The target is an HTH merR-type domain-containing protein from Actinomycetota.

Target sequence: MAKQSFSGSQAAQIAGITYRQLDYWARTNLIRPSLSDAKGSGSRRSYEYRDLLELKVIKQLLDAGIKLESVREVFNYLTLAR

Starting antibody Fv, numbered sequentially along each chain: VH: QVQLQESGPGLVKPSETLSLTCTVSGGSVSSSDDYVGWIRQPPGKGLEWIGSIFDEDIADYNPSLKSRVTISVDTSKNQFSLKMNSMTAADTAVYYCARESSFYSDEDGYTIINPLDYWGQGTLVTVSS VL: QSALTQPPSVSGAPGQRVAISCTGSSANIDSDHYVHWYQQLPRTAPKLLIYGGNKRASGVPDRFSGSQSGTSASLVITGLQPEDEADYFCQSLEDRTMDIVFGTGTKVTVL

Predicted starting complex, target first:
């Protein structure tokens, strides 16, 4: 299976979010890139296609008026369940 | 200590493009907290965020200005640029650059994001014929 | 709700206590969005005063304090000094975009 990677800028554009949203969600552990993460150095992040799907889900929940706190509860639960 | 200095023309004609530069100096910054924001303040009025640059090709913009603003960086000169097309009298303001601290953790583990912890002194831009 | 609402002005005599409110909505003031405060002395750039709702920036006297609860934040100045006469701005982030949002500004006058 070919592994396609996306930069943080590409991931934000495809998901329809701002870069600050993507950066904040990664830094606060809501969703971290699967392939490469900037560990406080400002280095480039690398996302895979599945990460983009999760970003889009988060955006859709926020667009529906669901508070970010509630989104965190769901995603934190799913992360711990794995 | 981080220092920021804006430079550029103080007078711009209507419909022309504003071009400003922010030069960052000081020895405290070598990591992901080198983000720069541009803010403006019309005389006697409040502060308006214009946009922020996070990496060489990555910037976010105020939606009300996005169609005519470009923010960029020249990392070799440690300089950040603001270009704003189609200037009008409503764009007369003091323009600031400021460093964004994009990530903090306090002693309790809470994340503190986006204090503008260092500001340039500002440069007045007047739009007049 | 694109701006945080502050009173246009407050005043006090030297030594008195003044408080500045910053009122937003759950979209820009809640447990996920800390409020920062800036002091702008006449004809100068803003300077970071309070960050993370209640933490003083380096060199800021302890007569300045901040708090936030619900959709509101407050900056309190005790022992008001003549040099505290300035404009004060709160700042947070818009929930959907994380765009920077400033308050409308409050002028503090020392009588």
């Amino acid at each position: 299976m070919a592994k396609q990677s996306f930069s943080g800028s590409q991931a934000a554009q495809i998901a329809g979010i701002t870069y600050r949203q993507l950066d904040y969600w990664a830094r606060t552990n809501l969703i971290r890139p699967s392939l490469s993460d900037a560990k406080g150095s400002g280095s480039r992040r690398s996302y895979e296609y599945r990460d983009l799907l999760e970003l889009k889900v988060i955006k859709q929940l926020l667009d529906a008026g669901i508070k970010l706190e509630s989104v965190r509860e769901v995603f934190n639960y799913l992360t711990l369940a794995r | 200590q981080v220092q920021l200095q804006e430079s550029g023309p103080g007078l711009v004609k209507p419909s022309e493009t504003l071009s400003l530069t922010c030069t960052v100096s000081g020895g405290s910054v070598s990591s992901s907290d080198d983000y720069v924001g541009w803010i403006r303040q019309p005389p006697g009025k409040g502060l308006e965020w214009i946009g922020s640059i996070f990496d060489e090709d990555i910037a976010d913009y105020n939606p009300s200005l996005k169609s005519r603003v470009t923010i960029s960086v020249d990392t070799s000169k440690n300089q950040f640029s603001l270009k704003m097309n189609s200037m009008t009298a409503a764009d007369t303001a003091v323009y600031y650059c400021a460093r964004e601290s994009s990530f903090y953790s306090d002693e309790d583990g809470y994340t503190i994001i986006n204090p503008l912890d260092y500001w340039g002194q500002g440069t007045l831009v007047t739009v007049s014929s | 709700q694109s701006a945080l609402t502050q009173p246009p002005s407050v005043s006090g005599a030297p030594g008195q206590r003044v408080a500045i409110s910053c009122t937003g909505s759950s979209a820009n003031i809640d447990s996920d969005h800390y409020v920062h405060w800036y002091q702008q002395l006449p004809r100068t750039a803003p300077k970071l005063l309070i960050y993370g709702g209640n933490k003083r920036a380096s060199g800021v006297p302890d007569r300045f304090s901040g708090s936030q609860s619900g959709t509101s934040a407050s900056l309190v100045i005790t022992g008001l000094q003549p040099e505290d006469e300035a404009d004060y701005f709160c700042q947070s982030l818009e929930d959907r975009t994380m765009d920077i949002v400033f308050g409308t500004g409050t002028k503090v006058t020392v009588l």

Every structure and every effect described here comes from computational prediction, with no laboratory measurement behind it.

The first candidate carries VH S31Q/S32Y in CDR-H1, and its predicted affinity barely moves. Position 31 makes no stable contact as either serine or glutamine. VH S32 only grazes the target's G42 and R44-bearing loop and nearby R27, whereas the larger tyrosine rests against G42 and R44. This added surface brings no evident benefit, and the starting design remains the parent, the design on which each new candidate is built.

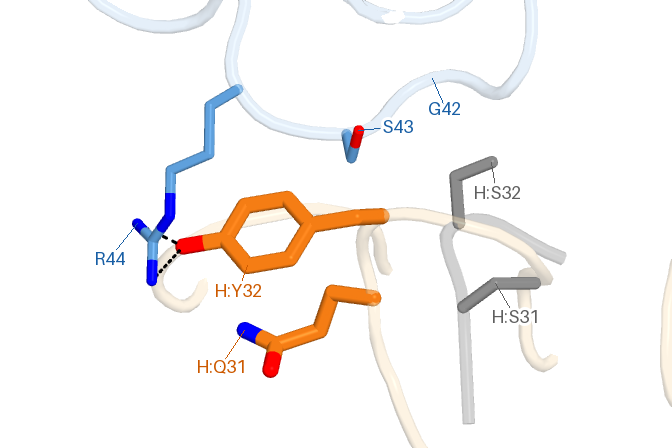
VH S31Q/S32Y near target G42, S43 and R44, with the old binder overlaid on the new pose; old side chains are gray, new ones orange and target residues blue. Here and below, any dashes link polar atoms that lie close in one sampled model; the text follows the consensus of the predictions, so the two can differ.

Incorporating VH E100Y with VL M98T is expected to reduce affinity. In the parent, VH E100 of CDR-H3 forms a salt bridge with target R20, which the tyrosine hardly reaches. VL M98 of CDR-L3 lies against target R20, Q21 and Y24. Threonine keeps its backbone hydrogen bond to R20 and adds hydrogen bonds to R20 and the Q21 backbone, but no longer packs on R20. The arginine thus loses both a counter-charge and a nonpolar neighbor, a plausible cost, although the two substitutions cannot be separated. The parent is kept.

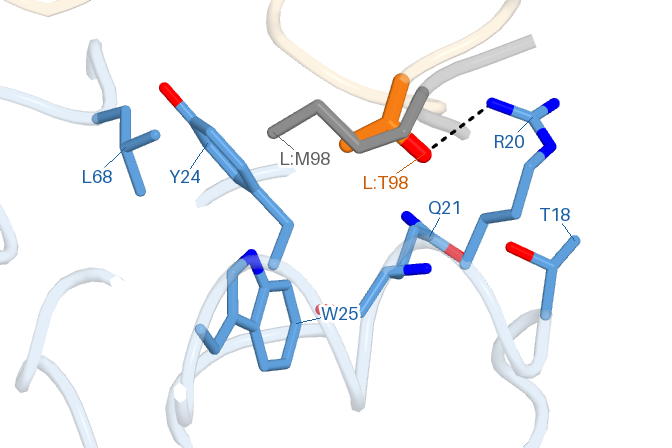
VL M98T with target T18, R20, Q21, Y24, W25 and L68.

Engineered into the parent, VH S31D preserves predicted binding. Unlike the serine, the aspartate makes a backbone hydrogen bond to target S41, and neighboring VH D33 settles against target G40. Once again, extra contact with this target loop appears to count for little, and the substitution is not retained.

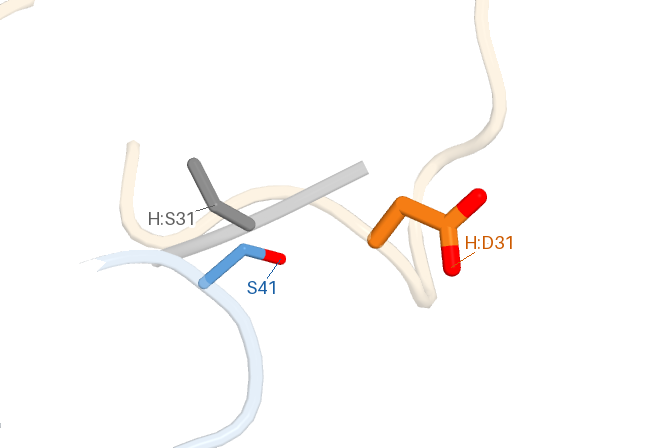
VH S31D beside target S41, with the old binder overlaid on the new pose.

For the candidate carrying VL R96H, modelled association is on par with the parent. The CDR-L3 arginine forms a salt bridge with target D63 and a backbone hydrogen bond to target Q21. Histidine keeps the backbone bond, gives up the salt bridge and leans on target L62 instead. The charge pair therefore seems dispensable, at least when some packing replaces it. The parent is unchanged.

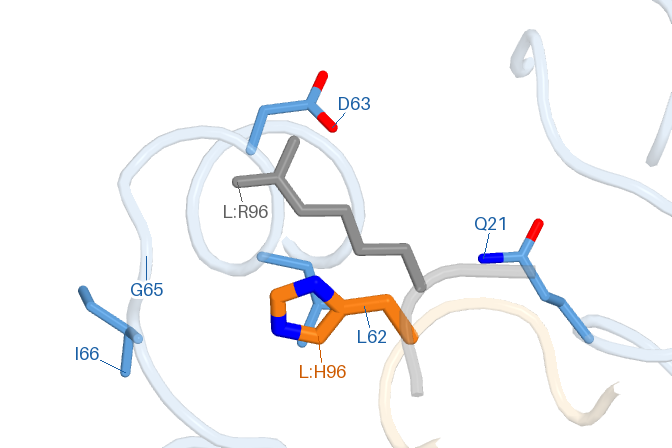
VL R96H among target Q21, L62, D63, G65 and I66.

The computed effect of VH I58F/F103Y on target engagement is negligible. VH I58 in CDR-H2 packs against target S9 and Y19, and phenylalanine does the same while also reaching G8. Position 103 in CDR-H3 has no lasting contact before or after. There appears to be room for a ring at position 58 but little reward for one, and neither substitution is kept.

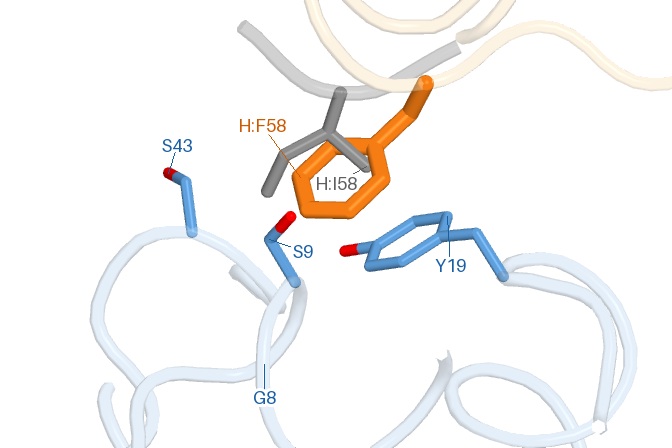
VH I58F with target G8, S9, Y19 and S43.

Under VH I58Y with VL R96K, predicted affinity moves downward. The tyrosine retains the packing on target S9 and Y19 and adds a hydrogen bond to the S9 backbone. The lysine retains both the backbone bond to target Q21 and the salt bridge to D63. Elsewhere, VL D32 leaves target L68 and gains a hydrogen bond to the E69 backbone. These contacts offer no clear explanation for the decline, and the parent stands.

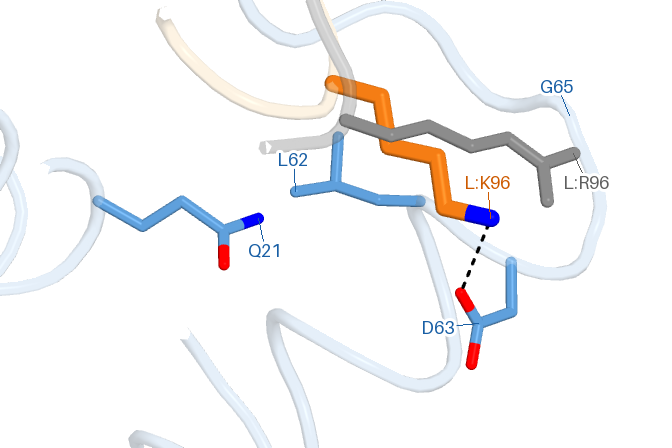
VL R96K with target Q21, L62, D63 and G65.

Incorporating VH F54L in CDR-H2 is not expected to alter affinity appreciably. Leucine packs on target Y19 as the phenylalanine does, which suggests that a nonpolar side chain can serve here without being aromatic. VL D32 again loses its packing on target L68, so that loss need not be costly in itself. Phenylalanine stays in the parent.

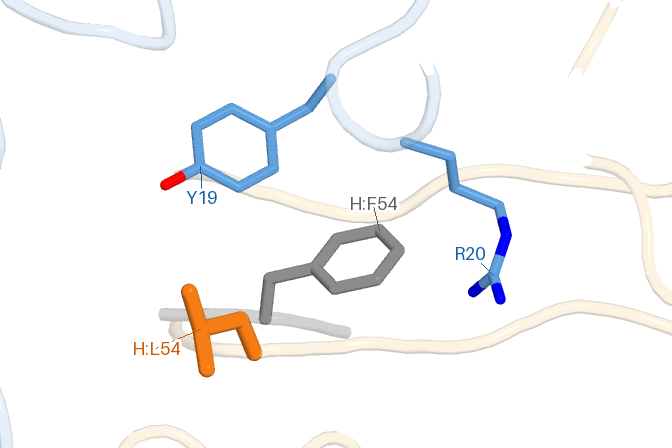
VH F54L beside target Y19 and R20.

Introduced into the parent, VH Y110R tightens predicted binding. The tyrosine in CDR-H3 has no stable contact with the target, and the arginine only brushes Y24. The new interactions arise on the other chain, where VL S26 makes a backbone hydrogen bond to target K67 and VL T97 packs on target T18. The gain belongs to this single substitution, but its direct contact hardly accounts for it; a small adjustment in how the Fv sits is one possibility. This candidate becomes the parent.

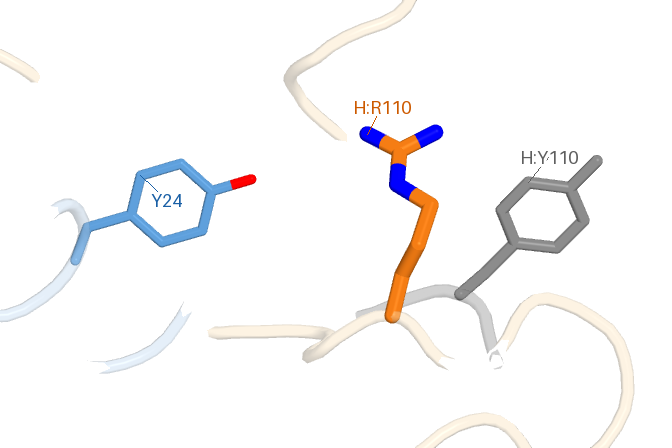
VH Y110R near target Y24.

With VH I113V and VL D32I, modelled association is disfavored relative to the new parent. Valine at position 113 in CDR-H3 keeps the packing on target Y24 and also touches R27. The greater change is in CDR-L1, where VL D32 hydrogen-bonds to target Y24, packs on L68 and forms a salt bridge with R72. Isoleucine keeps only the L68 contact. Although it removes a negative charge from the vicinity of target E69, the lost polar interactions probably matter more, with the caveat that the valine may also contribute. Both substitutions are dropped.

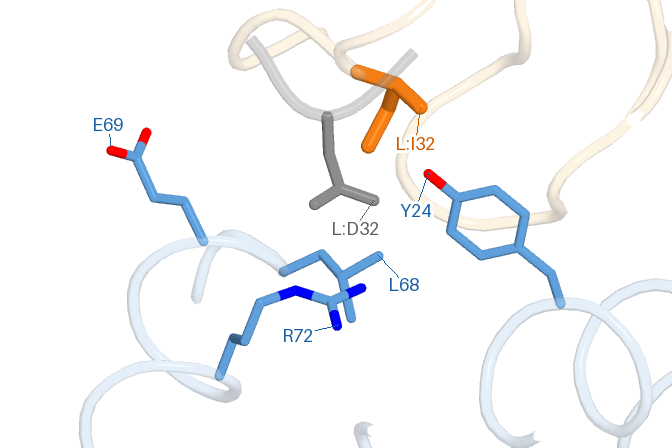
VL D32I with target Y24, L68, E69 and R72.

The computed effect of VH F54E with VL R96N is a large reduction in target engagement. In the current parent, VH F54 lies against both Y19 and R20 of the target. Glutamate still touches Y19, hydrogen-bonds to it and forms a salt bridge with target K39, but it leaves R20 and comes close to the like-charged target D23. The asparagine keeps the backbone bond to target Q21 and loses the salt bridge to D63. Since histidine gave up that bridge harmlessly, suspicion falls mainly on placing an acid in a nonpolar site beside another acid. Asparagine lacks the histidine's packing on L62, however, and may share the blame. The parent is kept.

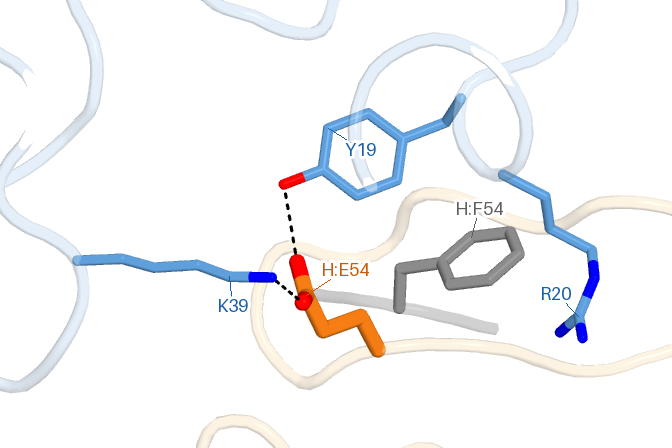
VH F54E with target Y19, R20 and K39.

Under VH F54I with VL S26R, predicted affinity falls. Isoleucine packs on target Y19 but not on R20. The arginine in CDR-L1 keeps the backbone bond to target K67 and lies against that residue, bringing positive side chains together. Because leucine was tolerated at position 54 in the earlier parent, losing the ring is an insufficient explanation. The β-branched shape of isoleucine or the added charge could be responsible, and neither substitution is carried forward.

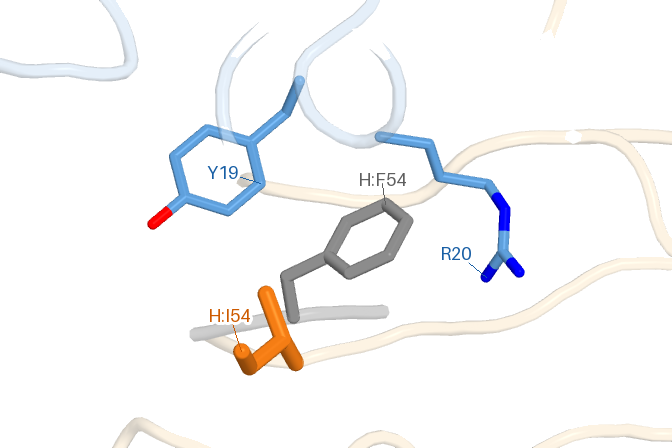
VH F54I beside target Y19 and R20.

Incorporating VL S26G/D95T is expected to leave affinity about where it is. Glycine loses the backbone bond to target K67. VL D95 in CDR-L3 only skims target K67 and L68, and threonine makes no stable contact at all. Neither parental residue appears to contribute much, which also argues against the S26 bond being the source of the gain from VH Y110R. The parent remains as it is.

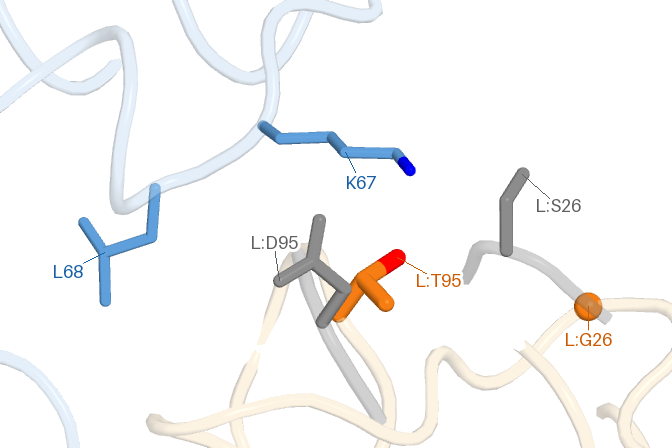
VL S26G/D95T near target K67 and L68.

Built into the parent, VL M98I preserves predicted binding. Isoleucine reproduces the methionine's backbone bond to target R20 and its packing on R20, Q21 and Y24, consistent with a site that accepts nonpolar side chains of similar size. Contacts around R20 shift without a net penalty: VH S52 loses its hydrogen bond, while VH W49 and D60 pack against the arginine. Methionine is retained.

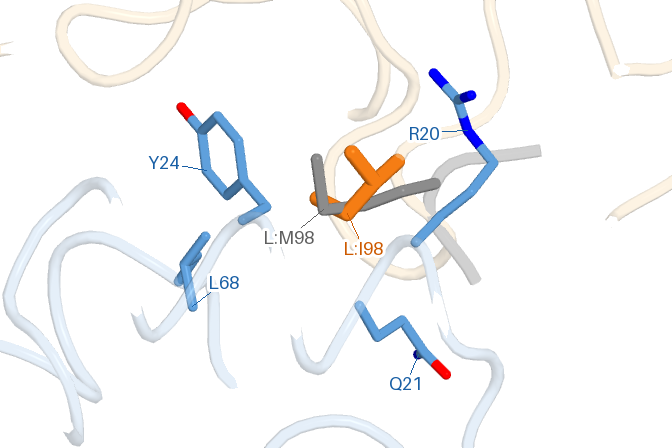
VL M98I with target R20, Q21, Y24 and L68.

For the candidate carrying VH D33G/D55W, modelled association is weaker than for the parent. Position 33 in CDR-H1 barely reaches the target as either residue, and position 55 in CDR-H2 has no stable contact before or after. Nearby, VH I58 loses its packing on target S9 and VH D60 its packing on T18. The cause is uncertain, but a flexible glycine and a bulky tryptophan may disturb the loops, and removing acidic residues may be unhelpful opposite an arginine-rich surface. The candidate is set aside.

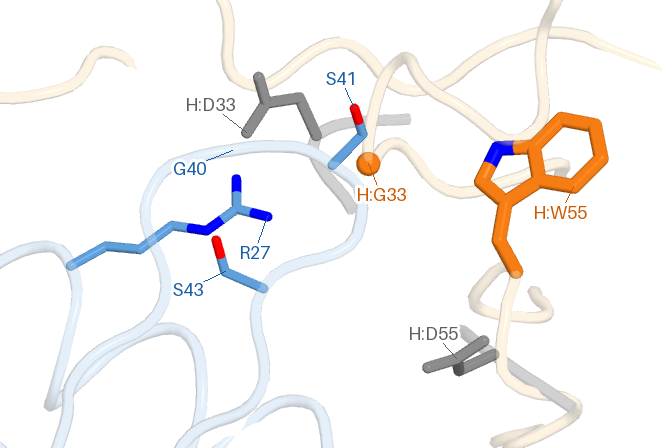
VH D33G/D55W near target R27, G40, S41 and S43.

The computed effect of VL Y34P/D95Y is an improvement in target engagement. Position 34 in CDR-L1 makes no stable contact as tyrosine or proline. At position 95, where the aspartate was marginal, tyrosine packs on target K67 and hydrogen-bonds to the backbone of L68. A long aromatic side chain can lie along a lysine's methylene groups while offering a polar tip, and its reach may explain why it engages where aspartate and threonine scarcely do. The proline could also help by shaping its loop, so the credit belongs to the pair. The gain comes despite lost backbone bonds from VL S26 to target K67 and from VL D32 to target Y24. This candidate becomes the parent.

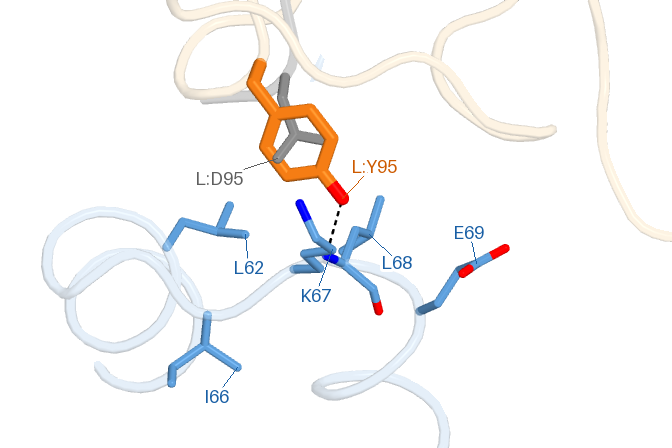
VL D95Y with target L62, I66, K67, L68 and E69.

Under VH D60H with VL M98Q, predicted affinity drops steeply. In the parent, VH D60 of CDR-H2 packs on target T18 and Y19 and hydrogen-bonds to the backbone of Y19 and R20, while VL M98 covers R20, Q21 and Y24. The candidate yields no reliable bound structure, so its contacts cannot be described. A carboxylate is well suited to accepting hydrogen bonds from backbone amides at the start of a helix, a role histidine would probably fill poorly, and glutamine makes a nonpolar packing position polar. Either could be damaging, and both are discarded.

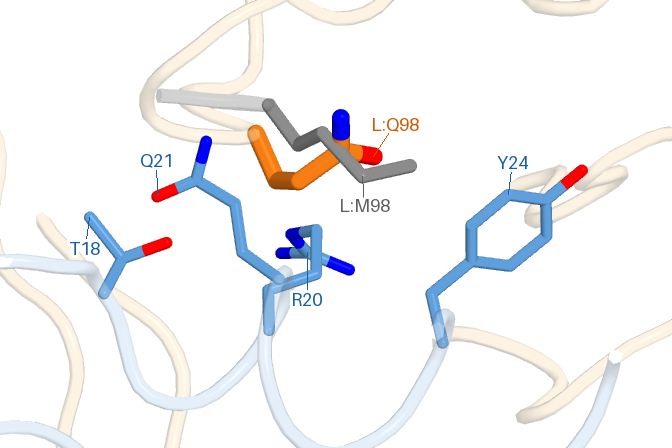
VL M98Q with target T18, R20, Q21 and Y24, the variant overlaid on the parent's pose.

The best design overall combines VH Y110R with VL Y34P/D95Y. It is predicted to bind far better than the starting design, with a confidently modelled interface.

Final sequence: VH: QVQLQESGPGLVKPSETLSLTCTVSGGSVSSSDDYVGWIRQPPGKGLEWIGSIFDEDIADYNPSLKSRVTISVDTSKNQFSLKMNSMTAADTAVYYCARESSFYSDEDGRTIINPLDYWGQGTLVTVSS VL: QSALTQPPSVSGAPGQRVAISCTGSSANIDSDHPVHWYQQLPRTAPKLLIYGGNKRASGVPDRFSGSQSGTSASLVITGLQPEDEADYFCQSLEYRTMDIVFGTGTKVTVL

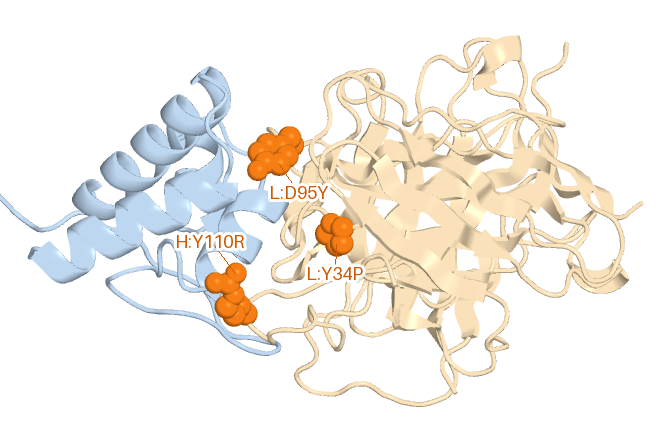
The complete final complex, with the target in pale blue, the binder in pale orange and side chains that differ from the start as orange spheres.

The predictions favor a binder that surrounds target Y19, R20, Q21 and Y24 with both charged and nonpolar groups. They support keeping acids at VH 100, opposite R20, and at VH 60, against the backbone of Y19 and R20, although each was changed only alongside another substitution. Nonpolar side chains suit the packing positions: phenylalanine or leucine at VH 54, isoleucine or phenylalanine at VH 58, and methionine or isoleucine at VL 98.

At the neighboring patch of target K67, L68 and R72, the predictions favor aspartate at VL 32, bridging Y24 and R72, and tyrosine at VL 95 together with proline at VL 34. Arginine is preferred to tyrosine at VH 110, for reasons the contacts leave open. Little is gained from extra contact between VH 31 or 32 and the target's G40–R44 loop, and the salt bridge from VL 96 to target D63 appears optional.

The changes to avoid, all inferred from paired substitutions, are removing the acidic partners of R20 and R72, placing an acid near target D23 or a base against K67, making VL 98 polar, and replacing VH D33 and D55 with glycine and tryptophan. New hydrogen bonds appear in several candidates predicted to bind more weakly, so each is best weighed against the packing and charge pairing that it displaces.